The starting design is a nanobody of 124 residues, aimed at a KANL3/Tex30 alpha/beta hydrolase-like domain-containing protein from Bacillota. Every structure and binding effect described here is computed, and none is measured.

Target sequence: MKLAVFFPGIGYHCDKPLLYYSRKLVQEYGYEKIVTLNYTYDGKNLRGNEEKMRQAFDSLYIQAENSLKEIAFDQYEQILFISKSIGTIIASAYAKAQRIPCRHILYTPLKETYAFGHEAAVAFIGNSDPWSDVKKVADLSEKQNVKIHIYEGANHSLETKSVRDNLDILKDVMEKTSRYMEESKYERY

Starting nanobody: QVQLQESGGGLVQAGDSLRLSCAASGRTEFINAMGWFRQAPGKEREFVAGIEFIDDSTHYADFVKGRFTISRDNVKNTVYLQMNSLKPEDTAVYYCAAFTVPIFSTRAERWDYWGQGTQVTVSS

Predicted structure:
């Protein structure tokens, strides 16, 4: 049996394009158990504020623990964590703390995501993302042998001001995500 | 389950240097930052310096003004505080601290593990 778990951002919930289409893709690749997290969090203006980010992380991590505590992860032959923004930090921290062998799809990771090692992952980020020093994030990703795809002009939603560009970016991201899911089809991760 | 042990404190004269060490043991693989706080008698514990393990980014309190340098030896799980040009105002108990959350903070309540402290006394 295959398990997919979705760790959204605070304002980027699981029905936003990256996560919505990723959910459809995991269904296509035969993931029988699909879990989507939903956070309750009222904090705002987190970007560039370490204390607010710490407070958000602490709250969201407890919520993730509570949502996932009943899952017997050792009963799944393949586990995939799909995460966005602060959710990439939460997913990575949770996998490390619970010693879950899983693959990661990291949408718009932060430098803090790479505080945890990733045995198998792929990442996607825009070079106009105001949440990250993209060069530093790319360097950290490469040190862990995590392929990172960088999208010219794209922001923290992997979008520009052009709807047509956004559809092209989304298509490319989903094609690479799909290929990554296909690869795990033949390997235990 | 992290234990922190400070060493290197003592009595020195103004203008002298000291190097504090903090060795971490136990479940050290979960540590994402280590640092130093200090507490003088009758005062609140205050942040001195910290280092993030992800990229060795360093953080210093304003009063440090380039006099102190934090560094680490990741092979030994040890963090150092080199304190130069010491002043009587630096007299305090210095505490090593650590946390496992990857998001840095200078607020003492965000740090999960604490050493027992080492006394630094700077006489005029």
């Amino acid at each position: 049996m295959k398990l997919a778990v979705f760790f959204p951002g605070i304002g980027y919930h699981c029905d936003k394009p990256l996560l919505y289409y990723s959910r459809k893709l995991v269904q296509e690749y035969g993931y029988e158990k699909i879990v989507t997290l939903n956070y309750t969090y009222d904090g705002k203006n987190l970007r560039g504020n370490e204390e607010k980010m710490r407070q958000a992380f602490d709250s969201l991590y407890i919520q993730a623990e509570n949502s996932l505590k009943e899952i017997a992860f050792d009963q799944y032959e393949q586990i995939l964590f799909i995460s966005k923004s602060i959710g990439t930090i939460i997913a990575s921290a949770y996998a490390k703390a619970q010693r879950i062998p899983c693959r990661h799809i990291l949408y718009t990771p932060l430098k803090e995501t790479y505080a945890f090692g990733h045995e198998a992952a792929v990442a996607f980020i825009g070079n106009s993302d105001p949440w990250s020093d993209v060069k530093k994030v790319a360097d950290l990703s490469e040190k862990q042998n995590v392929k990172i795809h960088i999208y010219e002009g794209a922001n923290h939603s992997l979008e520009t001001k052009s709807v047509r560009d956004n559809l092209d970016i989304l298509k490319d991201v989903m094609e690479k995500t799909s290929r990554y899911m296909e690869e795990s089809k033949y390997e235990r991760y | 389950q992290v234990q922190l042990q400070e060493s290197g404190g003592g009595l020195v004269q103004a203008g002298d240097s000291l190097r504090l060490s903090c060795a971490a043991s136990g479940r050290t693989e979960f540590i994402n930052a280590m640092g130093w706080f200090r507490q003088a008698p009758g005062k609140e514990r205050e942040f001195v310096a910290g280092i993030e393990f992800i990229d060795d980014s360093t953080h210093y309190a304003d009063f440090v003004k380039g006099r102190f340098t934090i560094s680490r030896d990741n092979v030994k799980n040890t963090v150092y505080l080199q304190m130069n040009s010491l002043k009587p105002e630096d007299t305090a108990v210095y505490y090593c601290a650590a946390f496992t959350v990857p998001i840095f903070s200078t607020r003492a309540e965000r740090w999960d593990y604490w050493g027992q402290g080492t006394q630094v006394t700077v006489s005029s």

Residues are numbered sequentially along each chain, without an antibody numbering scheme. The nanobody sits on a mostly helical surface. Its CDR3 loop lays Val101, Pro102 and Ile103 against a patch around the target's Arg54 and Phe57, while CDR2 reaches the target's Lys111, Ala115, Lys136 and Leu140.

Each design makes replacements in the reference, the best nanobody so far.

Q: The binder's Asp55 forms salt bridges with target Lys111 and Lys136, Ile103 packs against target Met53, Arg54, Phe57 and Glu112, and Asp112 has no steady partner. What does D55T+I103W+D112I do?

A: The modelled interface deteriorates sharply, and no reliable pose emerges. Threonine gives up the charge that suits the lysines, and tryptophan may be too bulky for the patch.

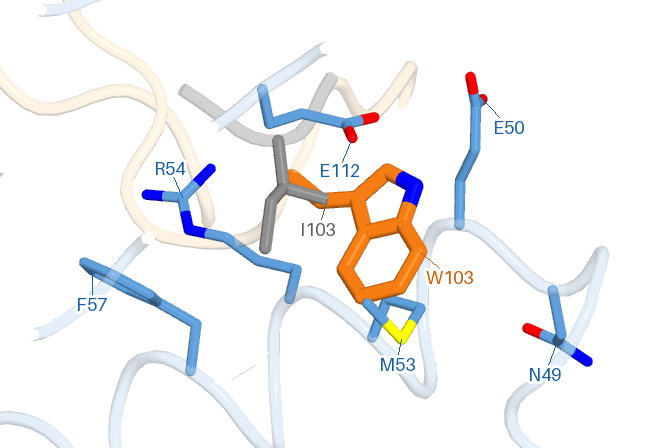
I103W laid onto the earlier pose near target Met53, Arg54 and Phe57, with the old side chain gray, the new one orange and target residues blue. These views use one predicted model apiece and draw its polar contacts as dashes; the discussion ignores those that don't recur across predictions.

Q: What about N32H+T106R, where CDR1's Asn32 only grazes target Ala115 and Phe116, and CDR3's Thr106 makes no lasting contact?

A: The modelled interface improves, making this the reference. His32 rests on target Ala115, and Arg106 forms a salt bridge with target Glu50. Both put underused positions to work, which probably outweighs the loss of backbone hydrogen bonds to target Arg54.

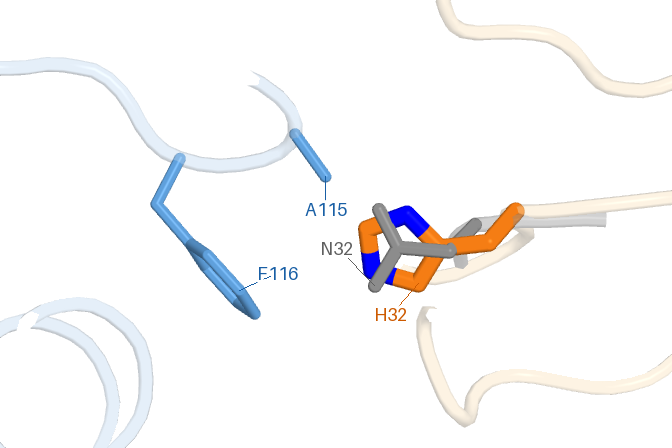
N32H beside target Ala115 and Phe116.

Q: Asp55 pairs with the target's lysines, and Pro102 lies against target Phe57 and Phe116. How does D55N+P102L fare?

A: The modelled interface deteriorates badly, leaving the pose uncertain. Asparagine keeps aspartate's shape without its charge, and leucine lacks the ring that may hold CDR3 in shape. Either could be responsible.

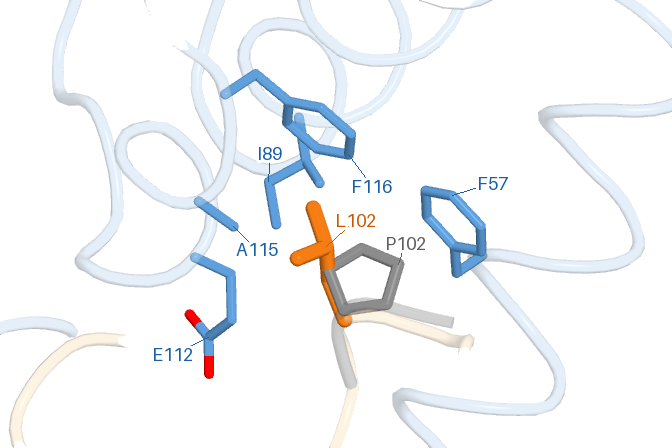
P102L laid onto the earlier pose, near target Phe57 and Phe116.

Q: In CDR3, Phe99 has no steady contact and Arg107 forms a salt bridge with target Glu51. What follows from F99D+R107S?

A: The modelled interface holds about level, and the reference stays. Asp99 gains a salt bridge with target Arg54, while Ser107 hydrogen-bonds to target Glu51. The gain may offset the loss.

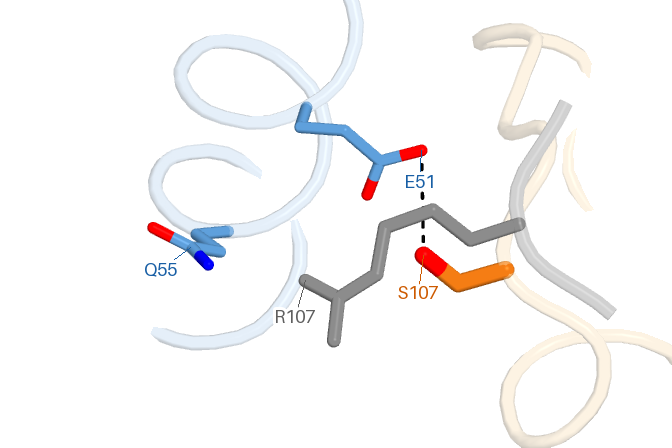
R107S beside target Glu51 and Gln55.

Q: Now take E52D+I103V+R110Y. The binder's Glu52 pairs with target Lys111, Ile103 sits in its patch, and Arg110 bridges to target Glu51 and Asp58. What happens?

A: Here the modelled interface deteriorates. Asp52 keeps its salt bridge, but the shorter Val103 no longer reaches target Glu112, and Tyr110 lies on target Arg54 without pairing with the acids. Thinner packing is one plausible cause.

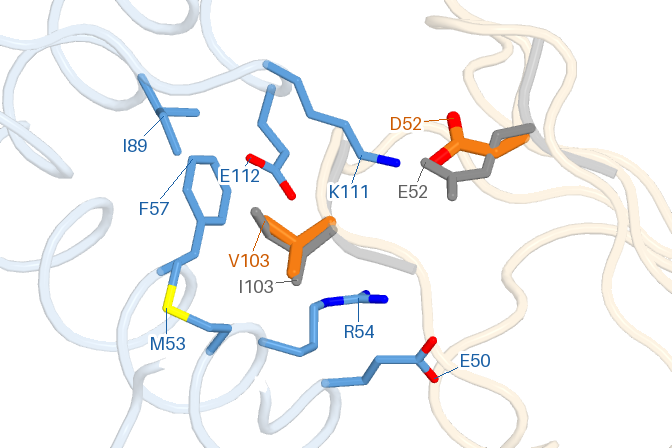
I103V and E52D, with target Met53, Phe57, Lys111 and Glu112.

Q: Starting from the same Ile103 and Arg110 contacts and the unengaged Phe99, what does F99W+I103M+R110L bring?

A: A large deterioration of the modelled interface, with no dependable pose. Flexible methionine may fill the patch less well than branched isoleucine, and leucine offers the target's acids no partner.

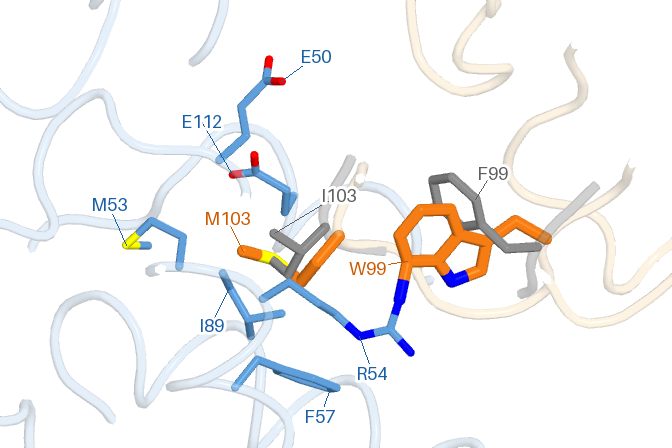
I103M and F99W laid onto the earlier pose, near target Arg54 and Phe57.

Q: His32 touches target Ala115, Val101 packs on target Arg54 and Phe57, and Arg107 pairs with target Glu51. Where does H32L+V101S+R107K lead?

A: The modelled interface improves, and this design becomes the reference. Leu32 covers target Phe116 as well as Ala115, and Ser101 hydrogen-bonds to target Arg54, which also regains its backbone hydrogen bonds with the binder. These gains seem to outweigh Lys107 touching target Glu51 without a salt bridge.

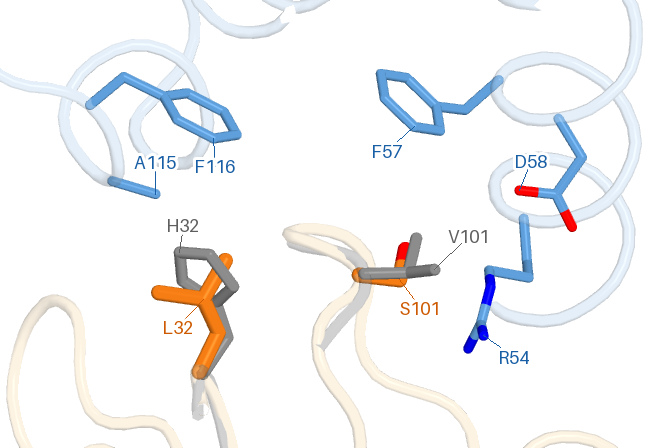
V101S and H32L, with target Arg54, Ala115 and Phe116.

Q: What of E52D+I103Q+R106E, given that Glu52 pairs with target Lys111, Ile103 packs around target Phe57, and Arg106 pairs with target Glu50?

A: No trustworthy pose is found, and the modelled interface deteriorates severely. Glutamine brings a polar group to a greasy patch, and Glu106 would likely repel the target's Glu50.

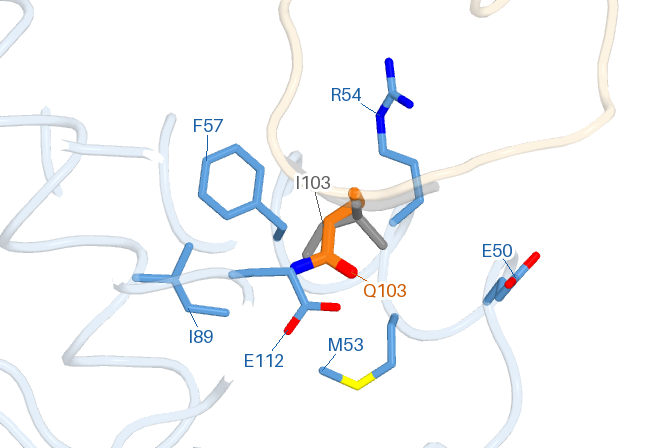
I103Q laid onto the earlier pose, near target Met53 and Phe57.

Q: Leu32 covers target Ala115 and Phe116, Ile54 packs on target Glu112, Ala115 and Leu140, and Arg110 reaches target Glu51 and Asp58. How does L32W+I54N+R110K compare?

A: The modelled interface deteriorates greatly. Trp32 keeps the same partners, but Asn54 loses target Leu140 and Glu112 while hydrogen-bonding to the backbone of target Lys111. Lys110 bridges only to target Asp58, and Arg106 loses its salt bridge. Position 54 may need a nonpolar side chain.

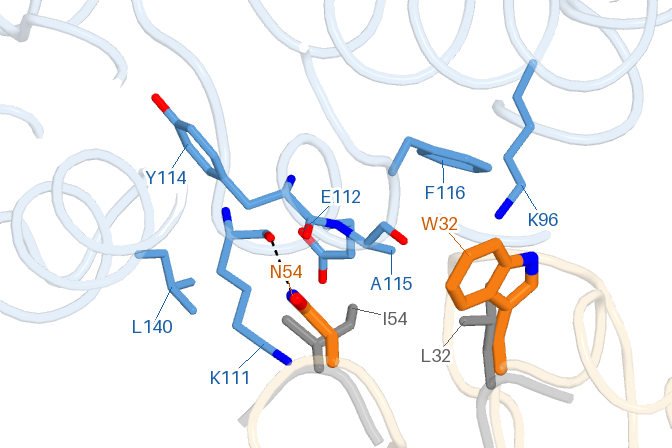
I54N and L32W, with target Lys111, Ala115, Phe116 and Leu140.

Q: The binder's Phe53 has no steady partner, Ser101 hydrogen-bonds to target Arg54, and Lys107 leans on target Glu51. What comes of F53W+S101V+K107S?

A: The modelled interface deteriorates. Trp53 stays unengaged and Ser107 hydrogen-bonds to target Glu51. Val101 regains target Phe57 but gives up the hydrogen bond to Arg54, which suggests that bond is worth more.

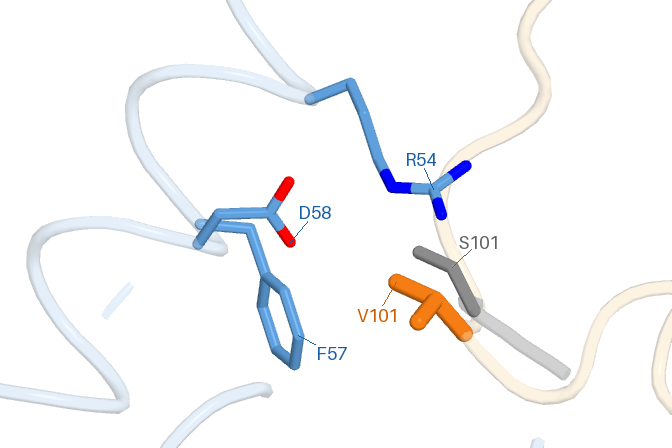
S101V beside target Arg54 and Phe57.

Q: Asp55 holds the target's lysines, while Ser101 and Arg110 both engage target Arg54. What does D55Y+S101T+R110S do?

A: The nanobody takes a different pose, and the modelled interface deteriorates sharply. Tyr55 lands on the target patch that Ile103 had occupied, and Thr101 and Ser110 find no steady partners. Removing several polar anchors at once probably unseats the original arrangement.

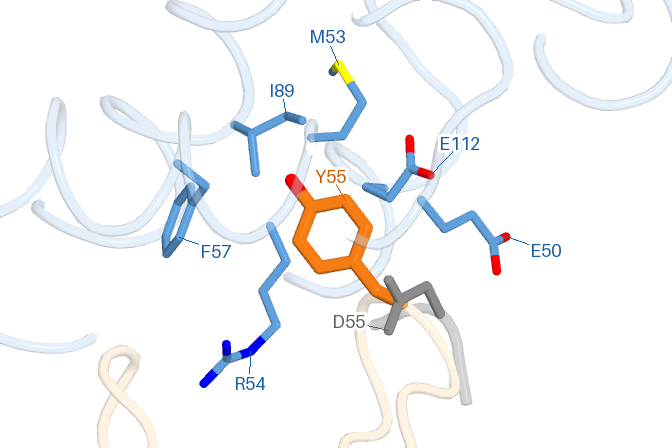
D55Y, with the old binder laid onto the new pose, near target Met53, Arg54 and Phe57.

Q: Met34 has no steady target contact, Ile54 packs on target Glu112, Ala115 and Leu140, and Ser105 brushes target Glu50, Glu51 and Arg54. How does M34V+I54V+S105V turn out?

A: This design takes over as the reference, because the modelled interface improves. Val54 trades target Glu112 for Tyr114, Val105 packs against target Glu50 and Arg54, and Arg106 adds a backbone hydrogen bond with that Glu50. Val34 makes no steady contact. Compact nonpolar side chains may let the loops settle more snugly.

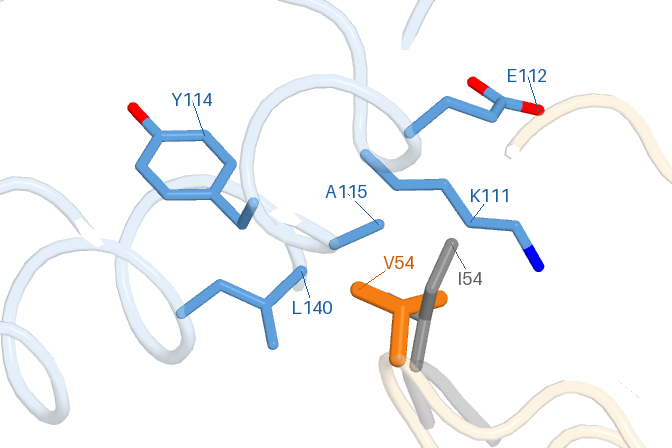
I54V among target Tyr114, Ala115 and Leu140.

Q: With Ile103 spanning target Met53, Arg54, Phe57 and Glu112, and Arg110 paired with target Glu51 and Asp58, what is the effect of I103R+R110N?

A: The modelled interface deteriorates. Arg103 gains a salt bridge with target Glu112 but leaves Phe57, and Asn110 replaces its predecessor's salt bridges with hydrogen bonding. Ser101 also loses its hydrogen bond. The new charge pair apparently cannot repay these losses.

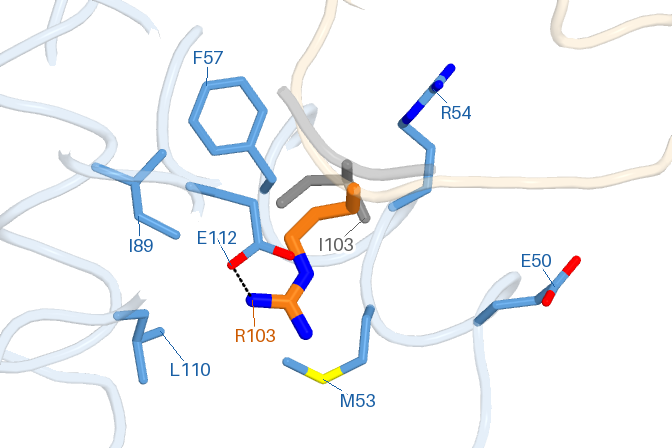
I103R near target Met53, Phe57 and Glu112.

Q: Asp55 pairs with target Lys111 and Lys136, and Phe104 just skims target Glu50. What about D55P+F104Y?

A: The modelled interface deteriorates heavily. Pro55 packs on target Lys136 and Leu140 without any salt bridge, and the binder's Ser57 and Val54 lose contacts nearby. Tyr104 still only skims the target, so the missing aspartate is the likelier cause.

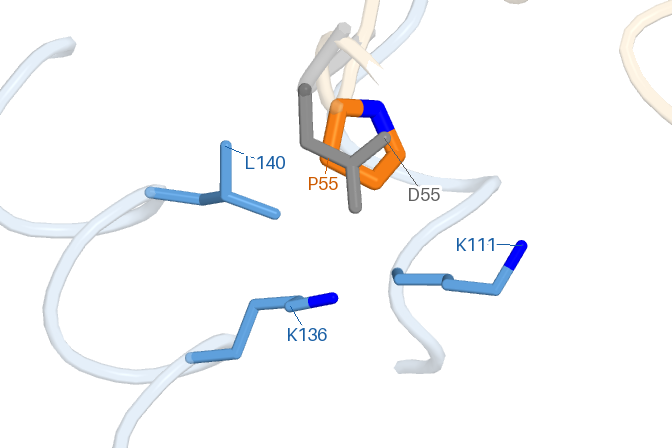
D55P beside target Lys111, Lys136 and Leu140.

Q: Asp55 meets the same lysines, Pro102 nestles against target Phe57, Ile89 and Phe116, and Lys107 hardly reaches target Glu51. How does D55E+P102T+K107R do?

A: The modelled interface deteriorates steeply, with no credible pose. Glutamate keeps the charge but may overreach, while threonine is more polar and less rigid than proline.

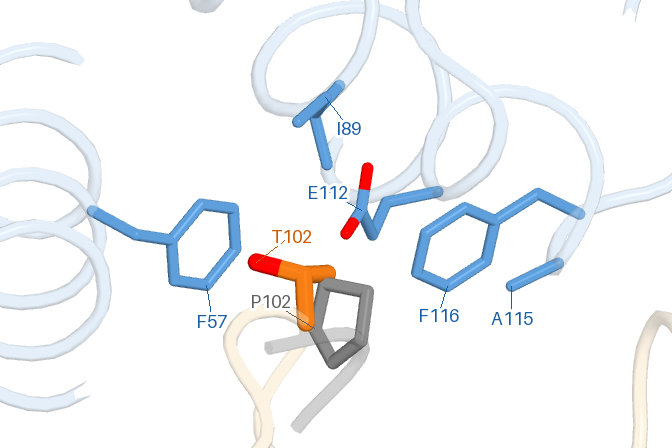
P102T laid onto the earlier pose, near target Phe57, Ile89 and Phe116.

Q: Ser101 hydrogen-bonds to target Arg54, next to Pro102 in its hydrophobic niche. What does S101I+P102F produce?

A: A major deterioration of the modelled interface. Ile101 packs on target Phe57 without the hydrogen bond, and Phe102 makes only glancing contact with target Arg54 and Phe57. The niche appears too tight for an aromatic ring.

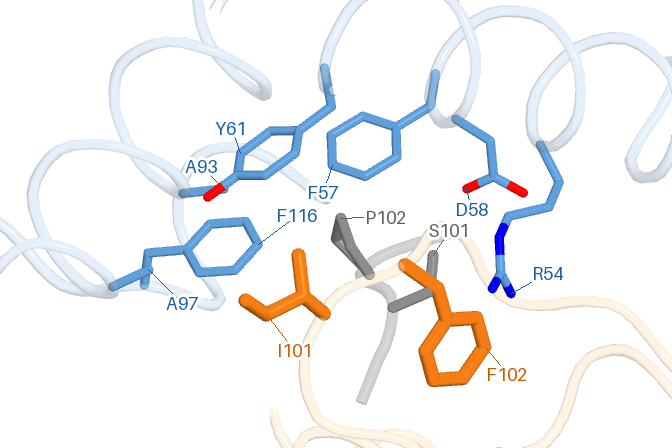
P102F and S101I, with target Arg54, Phe57 and Phe116.

Q: Phe30 has no steady contact, Phe99 grazes target Arg54, and Arg110 bridges to target Glu51 and Asp58. What happens with F30S+F99H+R110D?

A: The modelled interface is essentially unchanged, so the reference stands. Ser30 and His99 are unengaged, and Asp110 keeps only the backbone hydrogen bond with target Arg54. Lys107 picks up a salt bridge with target Glu51, perhaps compensating. Arg110 therefore looks less essential than its contacts suggest.

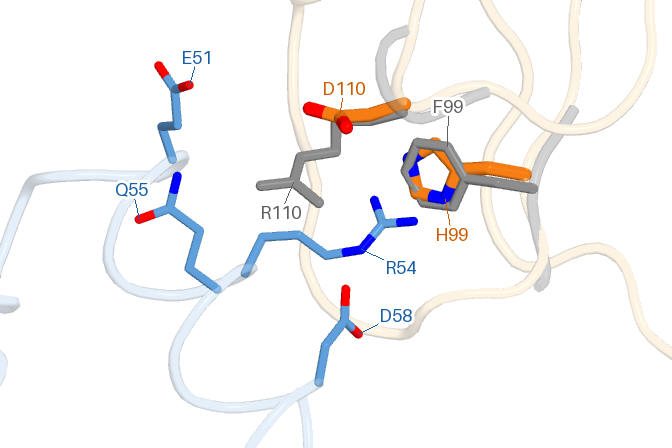
R110D and F99H, with target Glu51, Arg54 and Asp58.

Q: Leu32 covers target Ala115 and Phe116, and Arg106 holds target Glu50. Where does L32I+R106T leave things?

A: The modelled interface deteriorates. Ile32 loses target Ala115, and Thr106 makes no steady contact. This fits the earlier gain when position 106 became arginine, though neither design changes it alone.

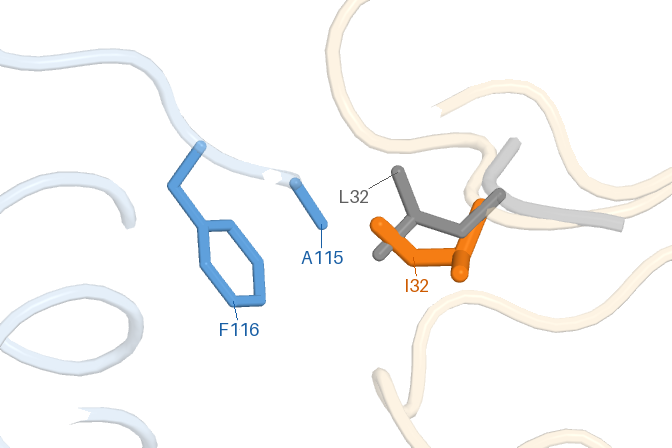
L32I beside target Ala115 and Phe116.

The best design overall is the reference made by M34V+I54V+S105V, which carries N32L+M34V+I54V+V101S+S105V+T106R+R107K relative to the start. Its modelled interface is greatly improved and confidently predicted.

Final nanobody: QVQLQESGGGLVQAGDSLRLSCAASGRTEFILAVGWFRQAPGKEREFVAGIEFVDDSTHYADFVKGRFTISRDNVKNTVYLQMNSLKPEDTAVYYCAAFTSPIFVRKAERWDYWGQGTQVTVSS

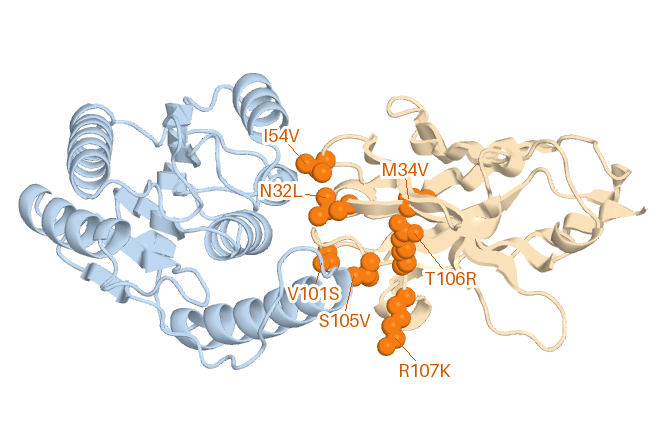
The whole final complex, with the target pale blue, the binder pale orange and side chains that differ from the start as orange spheres.

Since replacements always come in groups, what this target wants is an inference. The predictions favor a compact hydrophobic center, with the binder's Pro102 against target Phe57, Ile89 and Phe116, and Ile103 across target Met53, Arg54, Phe57 and Glu112. They also favor Asp55 paired with target Lys111 and Lys136. Every design that replaces one of these three fares worse.

Around that center, the predictions favor modest nonpolar side chains: Leu32 on target Ala115 and Phe116, Val54 on target Tyr114 and Leu140, and Val105 on target Glu50 and Arg54. They prefer a small hydrogen-bonding Ser101 at target Arg54 and a positive Arg106 at target Glu50. Binder positions 30, 99, 107 and 110 look more forgiving, although every reference keeps a positive partner for target Glu51.

The predictions argue against bulky or polar residues at binder positions 102 and 103, against losing the aspartate at 55, and against placing an acid opposite the target's Glu50.